Target, a TIGR02301 family protein from an unclassified Devosia: MAALAVFGFATPVLAIDPPYQRQMERLSEVMGSLYYLAPLCKIGSEDWRLQMSELIELDEPDDDRRQRLAGAFNNGVTAYSRTHKQCTASSREAHSRLTVEAERIARDIHTRYAE

Starting binder, a nanobody (VHH): QVQLVESGGGLVQAGGSLRLSCAASGSISRVLEAGWYRQAPGKQRELVAAILNNGITRYADSVKGRFTLSRDNAKNTVYLQMNSLKPEDTAVYYCNVLDRREYWGQGTQVTVSS

Predicted structure:
């Protein structure tokens, strides 16, 4: 068997973003925060980690974009896990506000960029 | 497709330890989340421990300080070290990996006798 030269496929990360990339990153961040807060406060039945997985599957991002979306999700988790150790009124307010924000962002992306 | 194979379950006396392993057929270094869930008879499946791709871990309150989740990306394996086991930890333990889709192992039985 001839040995083929294998490119190390550590190709440069291309920063060619679709116009909705920043909105997707914020949505991912909000989903991460909800992933943490919802079970903390026993609110709702939505599985935010599965919603994030479906978002990634639908968007079909390249590796760089996928990692930035996953990173945003993780940042959202971190944003609340440091200061919300127990469910408080502040935790519930944050959950409510973030749920509204997630719906708004998702609707805006759908309306402006189509399915 | 990622396939997950759990091992390390069994019967152990209260106060004992077990280490569960979950070998994945593909890379787990860039998945959104990997971890363990458990289901006792007649109860709903519940999170035990999960690790995000950036290393942040979550533990159920009932296992904090006793269980330690770790990941070996070179071996595509997730481990759950279970110390100070209690009869209440008796359940089928399932490996879970979330990437574009959710993948579950077949489960491994852990039984803690008093």
């Amino acid at each position: 068997m001839a040995a083929l030269a294998v490119f190390g496929f550590a190709t440069p990360v291309l920063a060619i973003d679709p116009p909705y990339q920043r909105q997707m990153e914020r949505l991912s961040e909000v989903m991460g925060s909800l992933y943490y807060l919802a079970p903390l406060c026993k609110i709702g039945s939505e599985d935010w980690r599965l919603q994030m997985s479906e978002l990634i599957e639908l968007d079909e991002p390249d590796d760089d974009r996928r990692q930035r979306l996953a990173g945003a999700f993780n940042n959202g988790v971190t944003a609340y896990s440091r200061t919300h150790k127990q469910c408080t009124a502040s935790s519930r307010e944050a959950h409510s506000r973030l749920t509204v924000e997630a719906e708004r962002i998702a609707r805006d992306i759908h309306t402006r960029y189509a399915e | 497709q990622v396939q997950l194979v759990e091992s390390g379950g069994g019967l152990v006396q209260a106060g004992g330890s077990l280490r569960l392993s979950c070998a994945a057929s593909g890379s787990i270094s860039r998945v959104l989340e990997a971890g363990w869930y458990r289901q006792a008879p007649g109860k709903q499946r519940e999170l035990v421990a999960a690790i995000l791709n950036n290393g942040i871990t979550r533990y159920a309150d009932s296992v904090k300080g006793r269980f330690t989740l770790s990941r070996d990306n070179a071996k595509n394996t997730v481990y759950l070290q279970m110390n100070s086991l209690k009869p209440e930890d008796t359940a089928v333990y399932y490996c879970n990996v979330l990437d574009r889709r959710e993948y579950w192992g077949q489960g491994t039985q852990v039984t803690v006798s008093s």

The site is mostly helical. The nanobody's CDR1 lies against target M52 and A70, CDR2 covers target Y35, N74 and V77, and CDR3 runs past target S53 and E57. Binder E33, Y37, N96 and E102 converge on target R49.

Residues are numbered sequentially along each chain, not by an antibody scheme. All structures and binding effects here are computed, not measured. Each mutant is made from, and compared with, the best design so far, called the reference.

## Mutant 1: I56S, D99Y

Pairing I56S in CDR2 with D99Y in CDR3 is predicted to impair binding. Binder I56 only grazes the target, whereas D99 forms a salt bridge with target R66 and a backbone hydrogen bond to target S53. The mutant cannot be placed reliably, but losing the negative charge is a plausible cost.

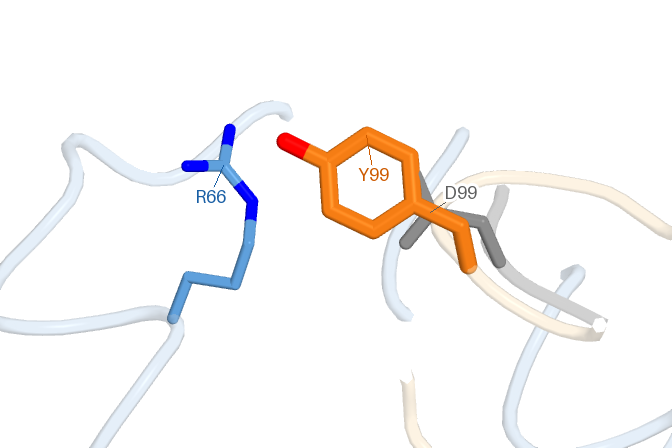
Binder D99Y near target R66, with the old side chain gray, the new one orange and the target blue. These views use one predicted model apiece and draw its polar contacts as dashes; the text counts only contacts that most of the models share.

## Mutant 2: D99S

With D99S alone, the nanobody is predicted to bind more weakly. No dependable structure emerges, but short, neutral serine cannot replace the salt bridge to target R66, which suggests that the carboxylate matters.

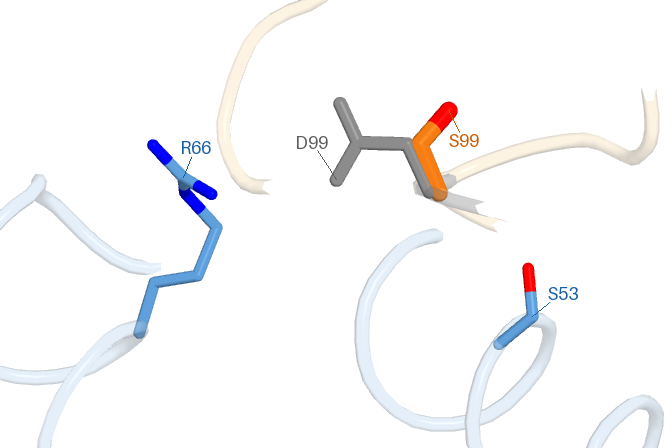
Binder D99S laid onto the reference pose, beside target S53 and R66.

## Mutant 3: L32V, N53Y

L32V in CDR1 and N53Y in CDR2 are together predicted to diminish binding. Binder L32 rests against target M52, A70 and F73, while N53 hydrogen-bonds to target N74. The new contacts are uncertain: valine may fall short of the hydrophobic patch, or tyrosine may crowd a polar spot.

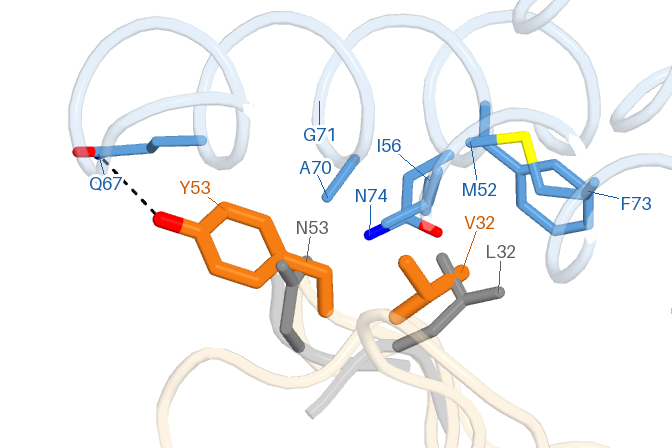
Binder L32V and N53Y among target M52, A70, F73 and N74.

## Mutant 4: R30N, L32Y, N53T

The combination of R30N, L32Y and N53T is predicted to impair binding, so the starting design remains the reference. Binder R30, in CDR1, gives up its salt bridge to target D63, and position 32 brings a bulky ring and a hydroxyl to a nonpolar patch. Without a trustworthy pose, the cause stays open.

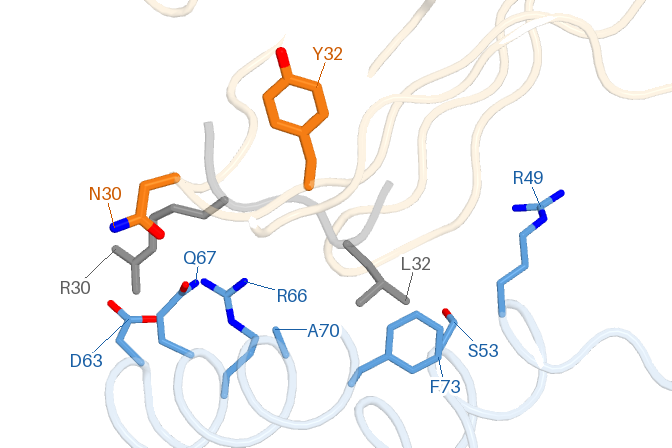
Binder L32Y and R30N laid onto the reference pose, near target D63, R66, A70 and F73.

## Mutant 5: R30N, N53Q, R101K

R30N, N53Q and R101K together are predicted to boost binding greatly. Binder N30 loses the bridge to target D63 but keeps the backbone hydrogen bond to target R66, without holding a positive charge beside it. The longer Q53 hydrogen-bonds to target Q67 instead of N74. In CDR3, K101 only brushes target S53 and E57, where arginine made a backbone hydrogen bond and a salt bridge.

Relief of charge repulsion may outweigh these losses, though no mutation is tested separately. All three pass into the new reference.

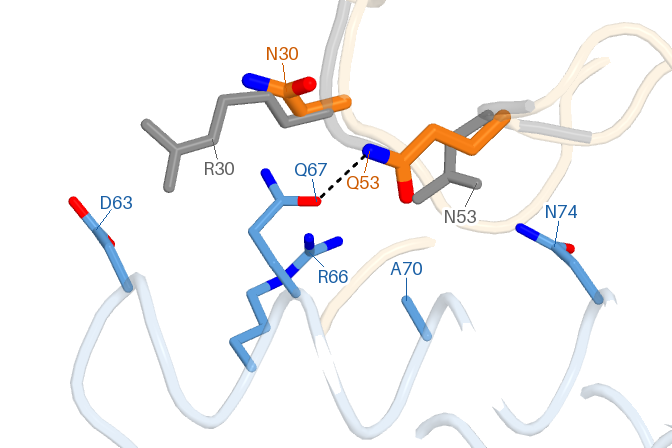
Binder R30N and N53Q with target D63, R66, Q67 and N74.

## Mutant 6: E33Q, L52M, N54T

A mutant carrying E33Q, L52M and N54T is predicted to bind far more weakly. In CDR1, E33 hydrogen-bonds to target Y35 and forms a salt bridge with target R49, which neutral glutamine cannot keep. In CDR2, L52 touches target Y35 and V77, and N54 touches target N74. The mutant's placement is unresolved, so lost charge and disturbed packing are both candidates.

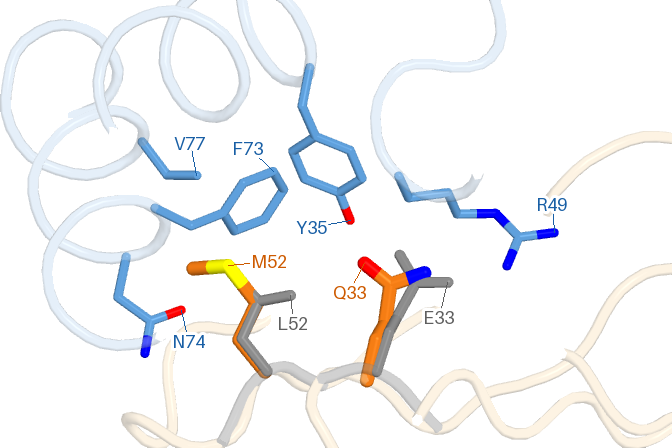
Binder L52M and E33Q laid onto the reference pose, with target Y35, R49 and V77.

## Mutant 7: L32F, N54A

Introducing L32F with N54A is predicted to diminish binding sharply. Binder L32 now sits among target M52, S53, I56 and A70, where a rigid ring may fit poorly. Alanine also removes the amide that lies against target N74. No reliable model distinguishes these explanations.

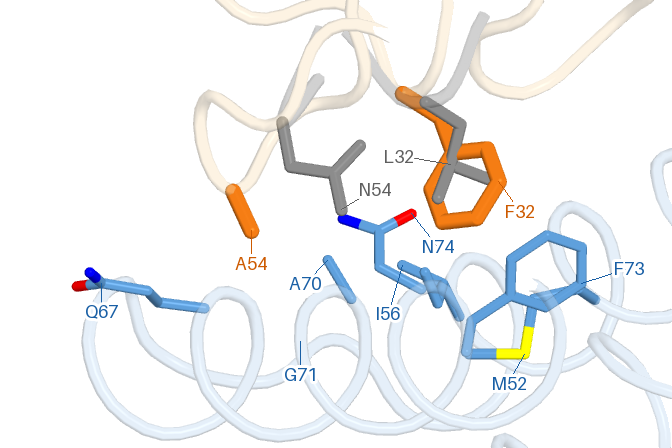
Binder L32F and N54A near target M52, I56, A70 and N74.

## Mutant 8: E33D, L52F, E102D

E33D, L52F and E102D are jointly predicted to impair binding. Both shortened acids still pair with target R49, but F52 keeps target Y35 while losing V77. Binder L32, N54 and R58 also lose packing against target M52, N74 and Y35, respectively. Preserving the charges apparently does not preserve the surrounding fit.

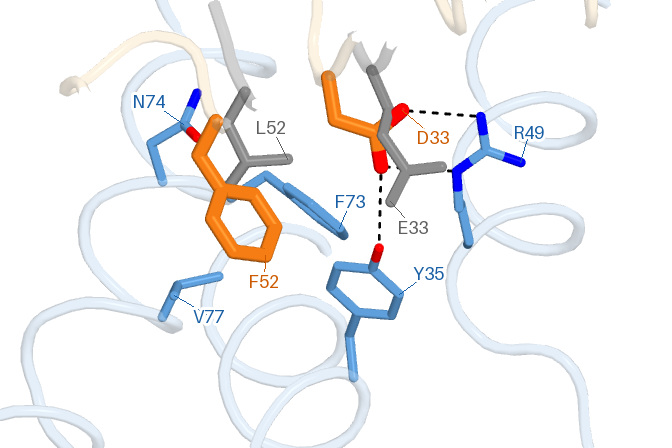
Binder L52F and E33D beside target Y35, R49 and V77.

## Mutant 9: I56V, N96R, D99Q

With I56V, N96R and D99Q, the nanobody is predicted to bind much more weakly. Valine trims a side chain that now touches target V77 and T78. In CDR3, N96R turns a hydrogen-bond partner of target R49 into a like charge, and D99Q removes the acid facing target R66. Unfavorable electrostatics is a reasonable inference, although the new geometry is uncertain.

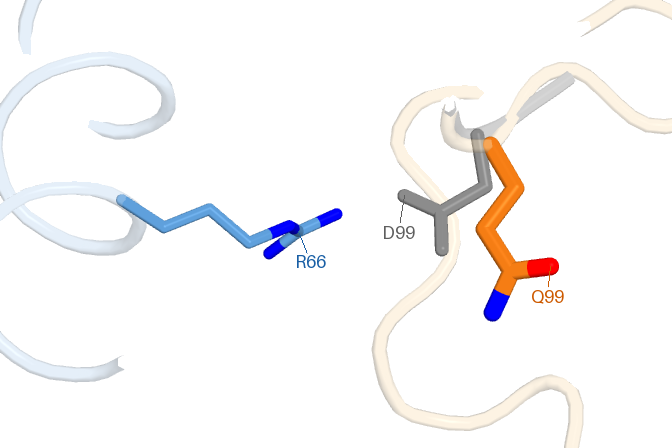
Binder D99Q laid onto the reference pose, next to target R66.

## Mutant 10: L52I, D99Y

L52I combined with D99Y is predicted to impair binding severely. Binder I52 retains leucine's contacts with target Y35 and V77. Y99, however, merely leans on target R66, without the salt bridge or the backbone hydrogen bond to target S53. That points toward position 99, in line with D99S.

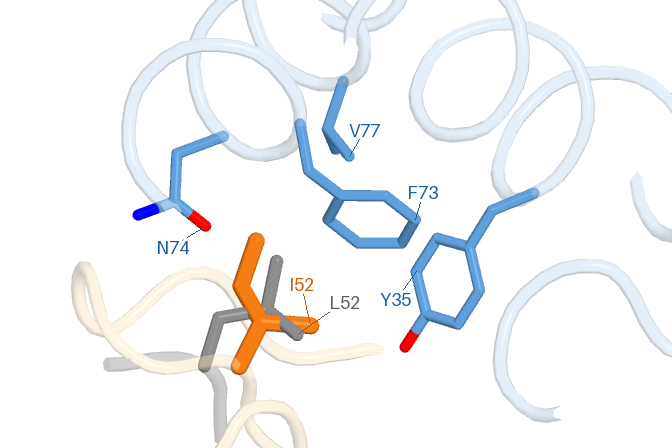
Binder L52I with target Y35, F73, N74 and V77.

## Mutant 11: I56Y, K101R

I56Y combined with K101R is predicted to improve binding. Where isoleucine touched target V77 and T78, the broader tyrosine lies against target Y35, Y36 and V77. The restored R101, like the lysine, makes little contact. Aromatic packing is therefore the likelier explanation, though it is not isolated. This mutant becomes the reference.

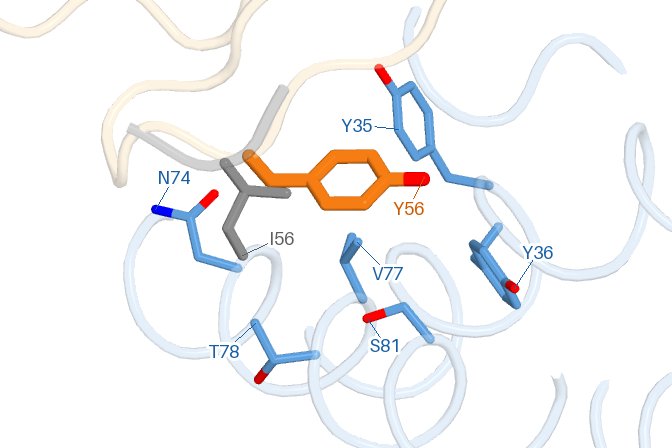
Binder I56Y among target Y35, Y36, V77 and T78.

## Mutant 12: Y56I, L98F

Together, Y56I and L98F are predicted to diminish binding greatly. Isoleucine gives up the contacts with target Y35 and Y36. In CDR3, F98 stays against target R49 but trades target L50 and S53 for target I56. The nanobody shifts, perhaps to accommodate the ring, and its N30 loses the hydrogen bond to target R66.

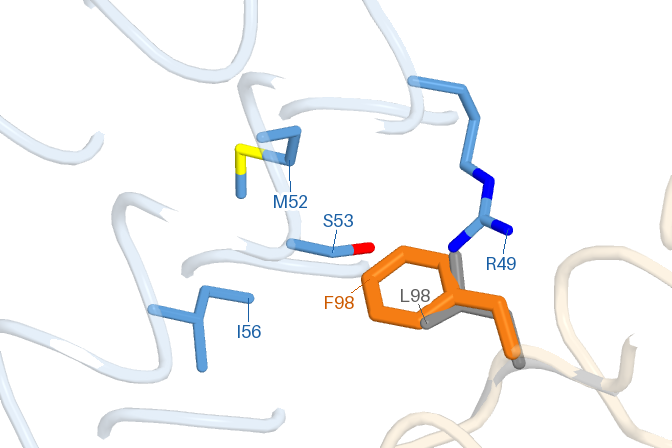
Binder L98F, with the reference laid onto the new pose, near target R49, M52, S53 and I56.

## Mutant 13: L52I

On its own, L52I is predicted to boost binding, and it is carried forward. Isoleucine keeps target Y35 and V77 and lets go of F73, while binder Q53 gains a hydrogen bond to target N74. Branching closer to the backbone may help CDR2 settle. The result also casts more suspicion on D99Y in mutant 10, although the reference has since changed.

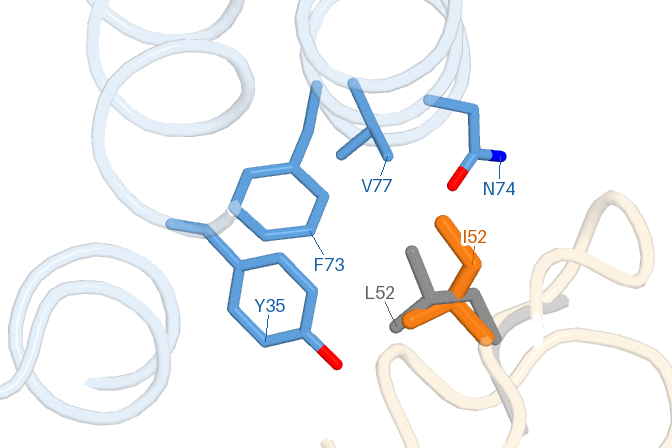
Binder L52I beside target Y35, F73, N74 and V77.

## Mutant 14: R58I

The CDR2 mutation R58I is predicted to impair binding severely. Binder R58 lies against target Y35 and hydrogen-bonds to it, despite being near the positive target R49. The mutant has no reliable pose, but those contacts seem to be worth more than removing the repulsion.

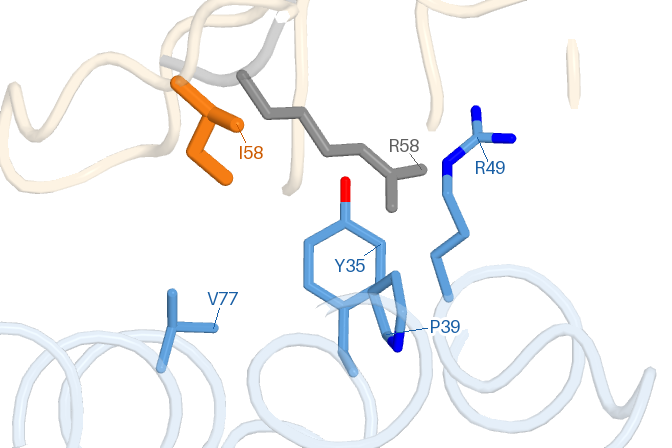
Binder R58I with target Y35, P39, R49 and V77.

## Mutant 15: L32F, E102D

The mutant with L32F and E102D is predicted to bind far more weakly. F32 loses target S53 but adds L69, A70 and F73, and binder D102 still pairs with target R49. These contacts alone do not explain the drop. The ring may displace its neighbors, since binder D99 loses its backbone hydrogen bond to target S53 and binder L98 leaves target L50.

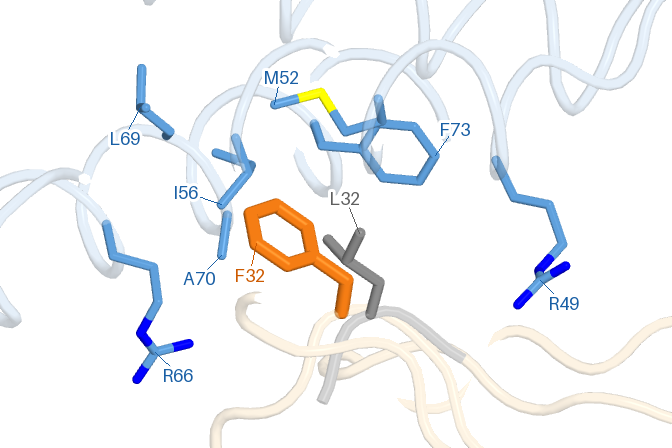
Binder L32F among target M52, I56, L69, A70 and F73.

## Mutant 16: N54S, Y56I

N54S with Y56I is predicted to diminish binding. In the reference, N54 hydrogen-bonds to target T78 and the backbone of target N74, whereas serine only touches N74. Isoleucine reaches target V77 and T78 but not Y35, Y36 or S81. Either loss could contribute.

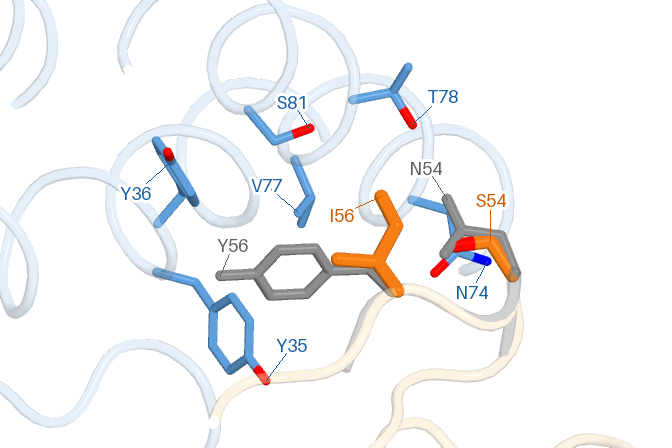
Binder Y56I and N54S near target Y35, Y36, N74 and T78.

## Mutant 17: Y56H, D99S

Making Y56H and D99S together is predicted to impair binding heavily. Histidine offers target Y35 and Y36 a smaller, more polar ring, and serine again removes the charge facing target R66. Both may hurt, though the new contacts cannot be assigned.

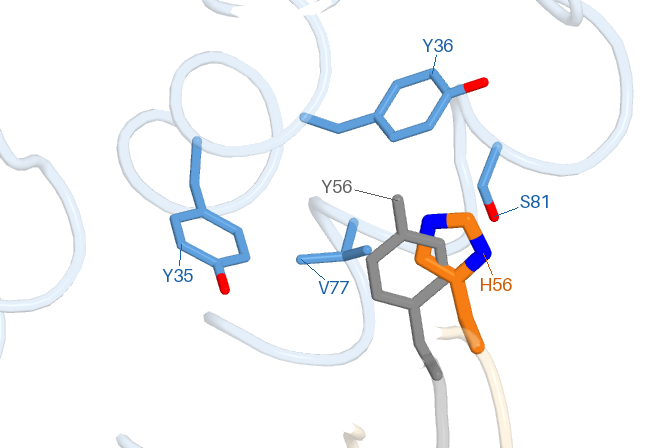
Binder Y56H with target Y35, Y36, V77 and S81.

## Mutant 18: L32E, Y56W, R100M

With L32E, Y56W and R100M, the nanobody is predicted to bind much more weakly. Glutamate brings a charge toward hydrophobic target M52 and I56, tryptophan may overfill the tyrosine's place, and methionine replaces a CDR3 arginine lying along target I56 and E57. The pose is too uncertain to apportion the cost.

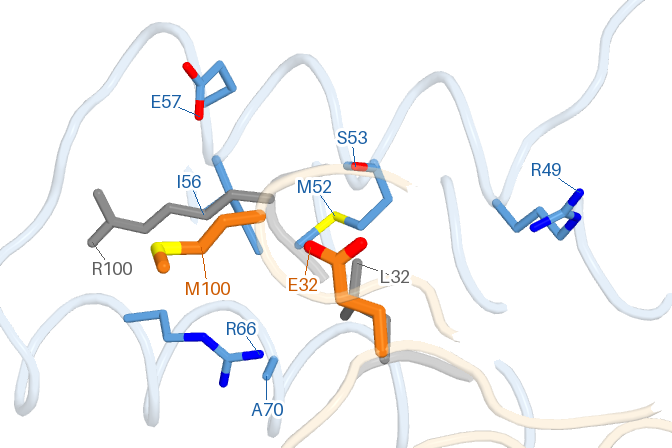
Binder L32E and R100M laid onto the reference pose, near target M52, I56 and E57.

## The final design and what the target favors

The best design overall is mutant 13: QVQLVESGGGLVQAGGSLRLSCAASGSISNVLEAGWYRQAPGKQRELVAAIIQNGYTRYADSVKGRFTLSRDNAKNTVYLQMNSLKPEDTAVYYCNVLDRREYWGQGTQVTVSS

It carries R30N, L52I, N53Q and I56Y, with position 101 back to arginine. Its interface is modelled with confidence, and it is predicted to bind far more tightly than the starting nanobody.

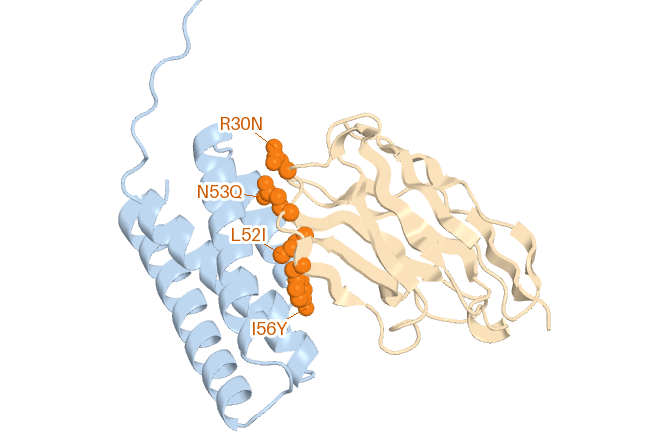
The final complex, with the target pale blue, the binder pale orange and the side chains changed from the start as orange spheres.

The predictions favor a binder that meets the target's arginines with acids and neutral polar groups. Binder E33, Y37, N96 and E102 surround target R49, while binder D99 and the backbone-bonded N30 engage target R66. Binder R101 pairs with target E57.

Around target Y35 and V77, they favor isoleucine at binder position 52, tyrosine at 56 and arginine at 58, with the amides Q53 and N54 hydrogen-bonding to target N74. Medium-sized, hydrophobic leucine remains preferred at binder positions 32 and 98.

They argue against neutralizing D99, swapping R58 for isoleucine, adding a positive charge at 96 or replacing either leucine with a ring. Single mutations support the choices at binder positions 52, 58 and 99, while the rest are inferred from combined mutations and modelled contacts.